# Minibinder variants against NifW

The target was the nitrogenase-stabilizing/protective protein NifW from Polaromonas naphthalenivorans.

Target sequence: MENFLQQLKTLSSAEDFMQYFGVPFDQKVMNISRLHILKRFFQYLRQETPLAQTDELQMFTAYRALLTKAYGDFVTSTPAQEKVFKVFQDTDGKQHVTLDSLRASMPQRAAAA

Starting binder sequence: NNYSRREIREALVRSIWRTMTIITKELEDLKKEVRAPPTLSEKRKKEIVEMYELYQAEPPPPEDKFMGLLN

Structure prediction before any mutation:
């Protein structure tokens, strides 16, 4: 696995992680939960202690499994996640959010905890 | 060799940290634009800001502290 180290250093978006590790994803989920997915991925990485005999291919495969697990934790929508999703759906691919795009996503307050 | 594996794990975690930092900066910039005067009602502006706060876009800690959580 030449460049595994260097390729990891090039990742700069949540989608880059998904694409690099080959984890299929729904862009709607990513729009809502990309930060939370990365936070969860980190938490799963902290819980993993690689064995000394694990090679780079085994590491890649294990990281893909953890990222898949982290992503899957956020596939199920909640009312709060749906409100956030609508806001980011209109801004995906833009440098700045317009007020018109946010108007289309008039969220309620967070669903009752 | 085990030192290469440690470097790979650390590189992954640094890339996670950098990506989270970028995402939270983008969200903070978004909040500033929503707060610009005044093409929407103040009620609607408040609802949008509350939604971003519910998203809980807390930035990650400084890089050294974040890496320390990994051990």
């Amino acid at each position: 696995m030449e460049n595994f180290l260097q390729q990891l250093k090039t990742l700069s978006s949540a989608e880059d992680f998904m694409q690099y590790f080959g984890v299929p994803f729904d862009q709607k989920v990513m729009n809502i939960s990309r930060l939370h997915i990365l936070k969860r991925f980190f938490q799963y990485l902290r819980q993993e202690t690689p064995l000394a005999q694990t090679d780079e291919l085994q590491m890649f495969t294990a990281y893909r499994a953890l990222l898949t697990k982290a992503y899957g934790d956020f596939v199920t929508s909640t009312p709060a996640q749906e409100k956030v999703f609508k806001v980011f759906q209109d801004t995906d691919g833009k440098q700045h959010v317009t007020l018109d795009s946010l108007r289309a996503s008039m969220p309620q307050r967070a669903a009752a905890a | 060799n085990n030192y290469s594996r440690r470097e790979i794990r650390e590189a992954l975690v640094r890339s996670i940290w950098r990506t989270m930092t970028i995402i939270t900066k983008e969200l903070e910039d978004l909040k500033k634009e929503v707060r610009a005067p005044p093409t929407l009602s103040e009620k609607r502006k408040k609802e949008i800001v509350e939604m971003y706060e519910l998203y809980q876009a807390e930035p990650p800690p400084p890089e050294d502290k974040f890496m320390g959580l990994l051990n």

All structures and binding effects were predicted from computer models of the interface; none was measured.

## S15P/K25E

Predicted binding was greatly reduced by S15P/K25E, so the starting design remained the parent sequence. In binder helix 1, S15 had hydrogen-bonded to the backbone of target L8 and rested against target F17. Proline lost both interactions, touching target K9 in a shifted pose. Binder position 25 made no stable contact either way. Proline, which lacks a hydroxyl and disrupts helices, was the likelier cause.

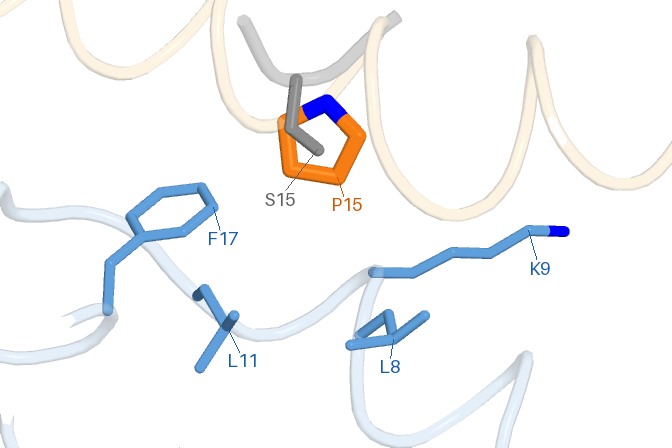
S15P near target L8, K9, L11 and F17, with the old side chain gray, the new one orange and target residues blue. Each close-up shows one of several predicted models, with close polar atoms joined by dashes; the text counts only contacts that most of the models share.

## N2W/L12Y

N2W/L12Y was far inferior by the score and was dropped. Binder L12 had occupied a hydrophobic pocket formed by target L8, F17, F21, F41, L45 and Y63, whereas binder N2 had no consistent partner. Burying a tyrosine hydroxyl may have been costly, but the variant could not be placed reliably enough to tell.

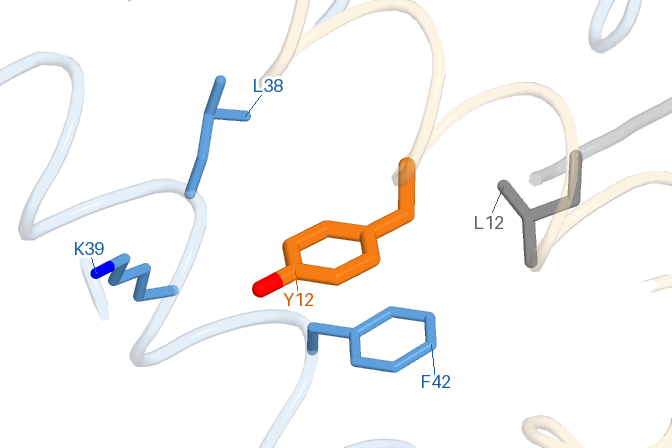
L12Y with target L38, K39 and F42, the old binder superimposed on the new pose.

## R9K/Y55M

Computed binding went up sharply with R9K/Y55M, which became the parent sequence. Binder K9 kept arginine's hydrogen bond to the backbone of target L45, traded packing against target P50 for L45, and added a salt bridge to target E48. In binder helix 2, M55 retained target I32 but gave up tyrosine's contacts with target H36 and V84. The pose shifted, and binder L54 picked up target A80 and a backbone hydrogen bond to target H36. Either substitution could have driven the gain.

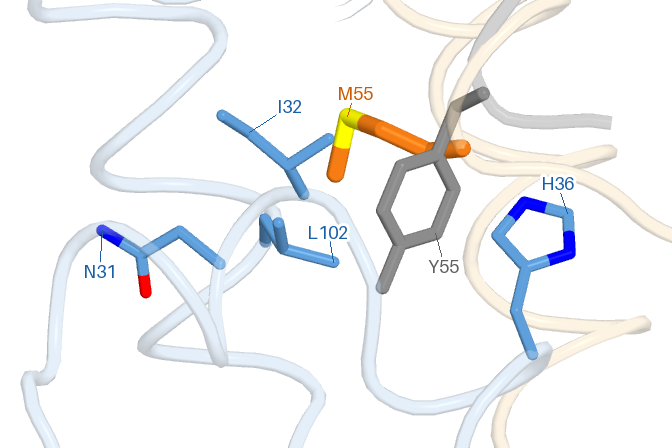
Y55M with target N31, I32, H36 and L102, the old binder superimposed on the new pose.

## Y3F/F66M

Y3F/F66M was predicted to be harmful and was not kept. Binder loop residue Y3 had touched target L5, but phenylalanine found no lasting contact. In binder helix 3, M66 still met target F42, though perhaps less favorably than an aromatic ring had.

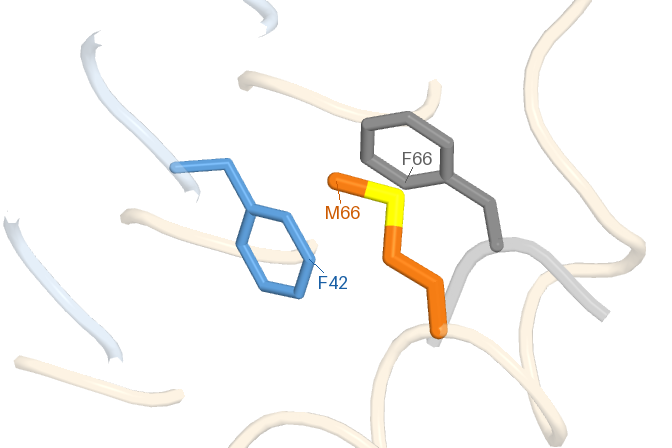
F66M beside target F42.

## L12M/I48N

With L12M/I48N, computed binding went down steeply, and the parent sequence stood. Binder M12 reached the same pocket residues as leucine, and binder N48 gained a contact with target F88, so the local contacts did not explain the drop. Elsewhere, binder K9 lost its salt bridge and binder A11 left target L5.

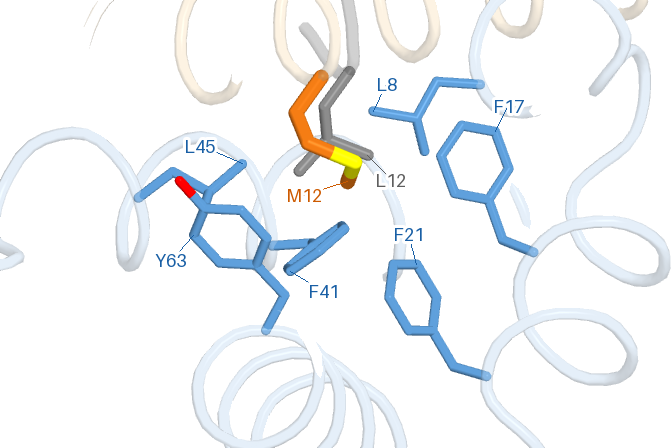
L12M among target L8, F17, F21, F41, L45 and Y63.

## Y3S/R5D

The Y3S/R5D variant was inferior by the score and was set aside. Binder D5 touched target M59 as arginine had, but binder S3 lost target L5. That loss echoed Y3F and suggested a role for the tyrosine, although neither variant isolated it.

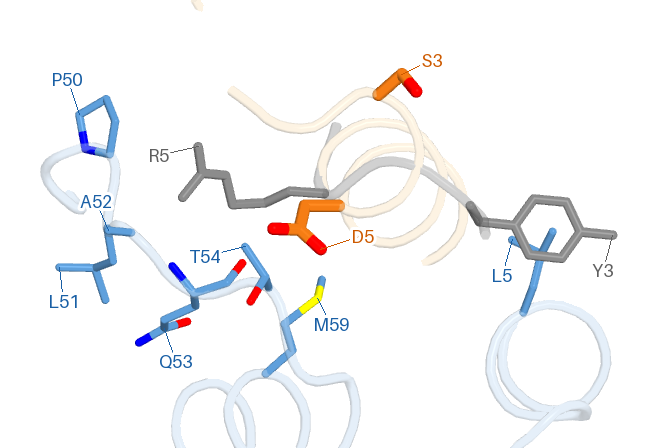
R5D and Y3S with target L5, P50, L51, A52, Q53, T54 and M59.

## R5P/I22K

Predicted binding was slightly improved by R5P/I22K, and both substitutions were carried forward. Binder P5 lay against target T54, whereas arginine had lain against target M59. Binder I22 had only grazed target S12, while lysine hydrogen-bonded to its backbone. Proline was probably tolerated here, unlike at position 15, because a helix's first turn does not need its backbone amides for helical hydrogen bonds.

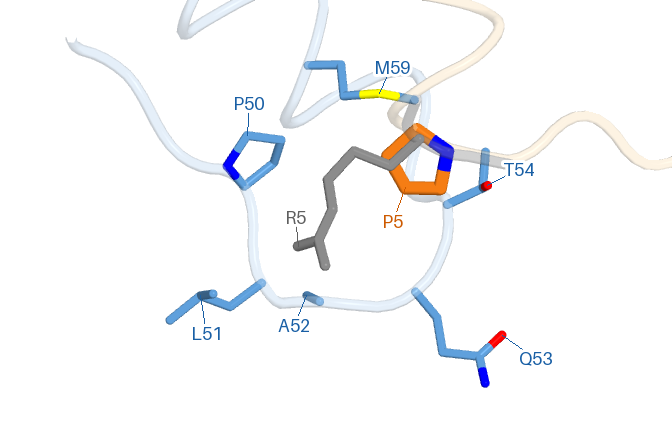
R5P with target P50, L51, A52, Q53, T54 and M59.

## M51A/Y52I

M51A/Y52I was slightly superior by the score and became the parent sequence. In binder helix 2, A51 kept methionine's contacts with target V84 and V87 but lost target F88, while position 52 had no regular partner before or after. Binder M55 gained target V84, and binder V34 gained target T98. The smaller side chain may have let neighboring residues settle closer.

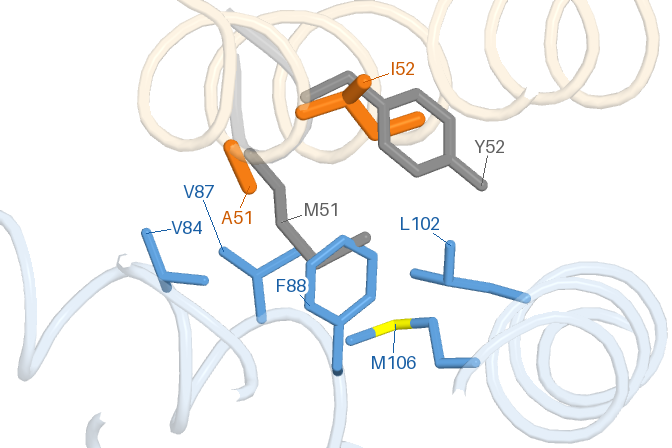
M51A and Y52I with target V84, V87, F88, L102 and M106.

## R44Q/A57D

R44Q/A57D left predicted binding essentially unchanged and was not adopted. Binder R44 had engaged target V87 and Q95 and formed a salt bridge with target D90; glutamine made only a hydrogen bond to Q95. Binder D57 kept alanine's contact with target L35, adding a hydrogen bond to target H36 and a salt bridge to target K39. The loss and gain may have cancelled, or both may have mattered little.

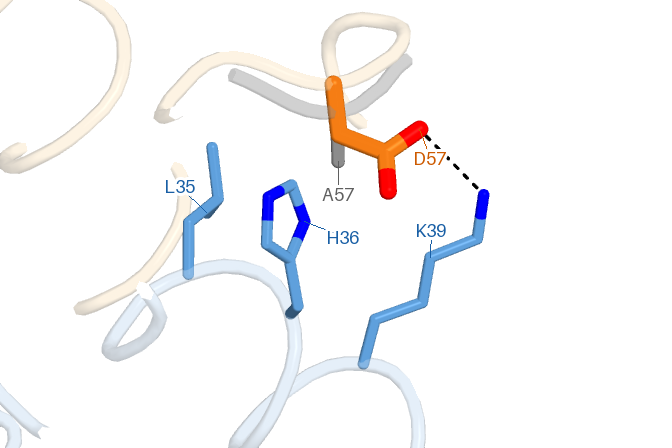
A57D with target L35, H36 and K39.

## N2K/L12W

Computed binding went down slightly with N2K/L12W, leaving the parent sequence in place. Binder K2 merely brushed target M1. Compared with leucine, binder W12 lost target F41 and L45 but reached target F4, L11 and Y20. Since this variant suffered less than those carrying tyrosine or methionine, bulk alone seemed unable to account for the pocket's preferences.

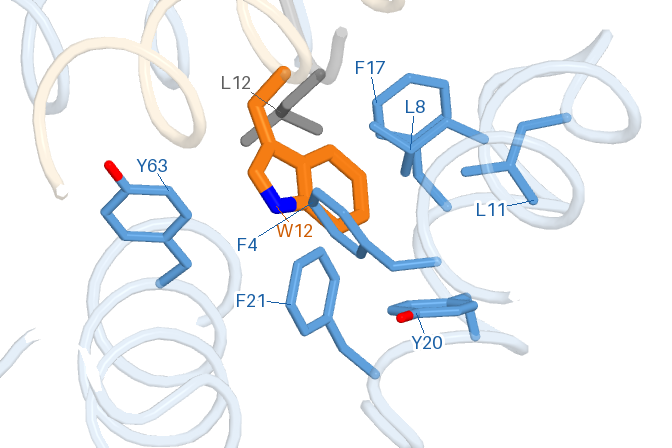
L12W among target F4, L8, L11, F17, Y20, F21 and Y63.

## K22S/F66L

Predicted binding was reduced for K22S/F66L, which was discarded. Binder S22 lost lysine's hydrogen bond to the backbone of target S12, presumably for lack of reach. Binder L66 stayed against target F42 but, like methionine earlier, offered no aromatic ring. Either change could have been responsible.

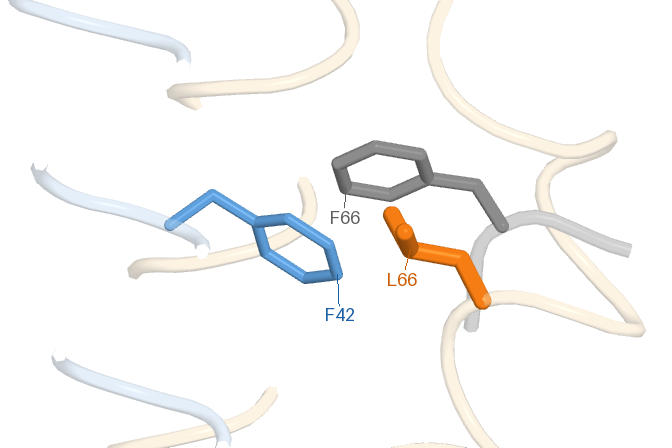
F66L beside target F42.

## A57D/K65E

A57D/K65E was predicted to be harmless but no better, so the parent sequence was retained. Binder D57 exchanged target L35 for H36 and K39, again forming a salt bridge with the latter, while binder position 65 had no persistent contact in either form. The new ion pair may have done little more than repay the cost of shedding water.

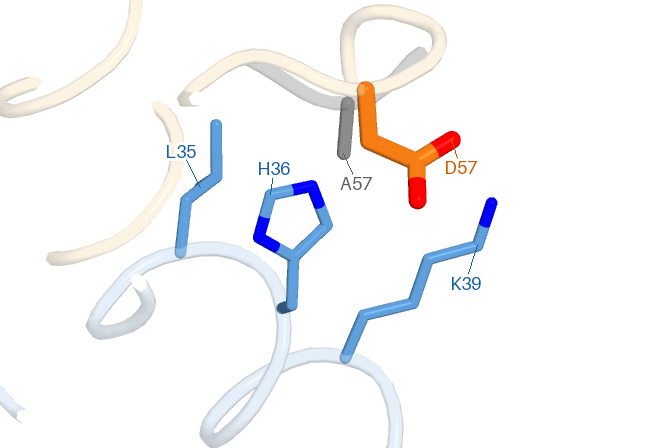
A57D with target L35, H36 and K39.

## I8N/L70Y

I8N/L70Y was predicted to be harmful and went no further. Binder I8 had nestled among target F4, L5 and M59; asparagine lost L5 and placed a polar amide on this hydrophobic patch, a plausible penalty. Binder L70 had leaned on target R46, whereas tyrosine only skimmed target F42 and R46, which may also have contributed.

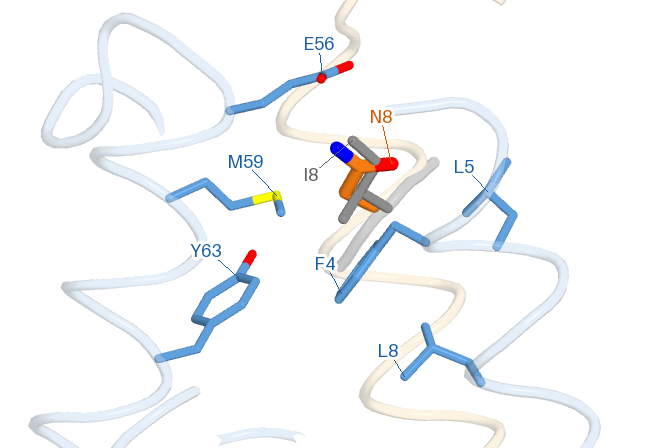
I8N with target F4, L5, L8, E56, M59 and Y63.

## I16V/E33N

Computed binding held about level with I16V/E33N, and the pair was not carried forward. Binder V16 preserved isoleucine's contacts with target F17 and F41. Binder E33 had scarcely reached target S101, while asparagine hydrogen-bonded to target S105 and the backbone of target L102, and touched target M106. These extra contacts brought no evident net benefit.

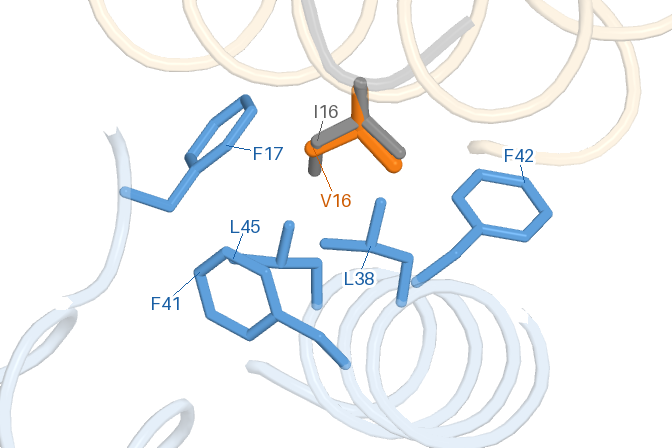
I16V with target F17, L38, F41, F42 and L45.

## What the predictions favored

The best design combined R9K/Y55M, R5P/I22K and M51A/Y52I, and its predicted binding was greatly improved over the start.

Final binder sequence: NNYSPREIKEALVRSIWRTMTKITKELEDLKKEVRAPPTLSEKRKKEIVEAIELMQAEPPPPEDKFMGLLN

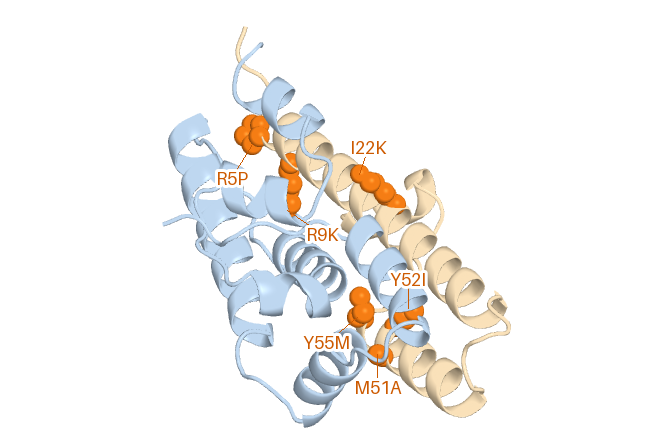
The final complex, with the target pale blue, the binder pale orange and side chains that differ from the start as orange spheres.

Because substitutions came in pairs, preferences at single positions remained inferences. Binder helix 1 carried much of the modelled interface, and the predictions favored hydrophobic side chains along it: I8 against target F4, L5 and M59, L12 in the aromatic-rich pocket, and isoleucine or valine at 16. Around these, binder K9, S15, R18 and K22 supplied hydrogen bonds to the target backbone.

On binder helix 2, the favored combination was a small A51 and nonpolar L54 and M55 around target V84. Toward the binder's ends, it was Y3 against target L5, an aromatic F66 against target F42, and L70 against target R46.

The predictions disfavored variants with proline in the middle of helix 1, a polar residue at binder position 8, or replacements for binder Y3, L12 or F66. Variants adding polar contacts at binder positions 33 and 57 only broke even.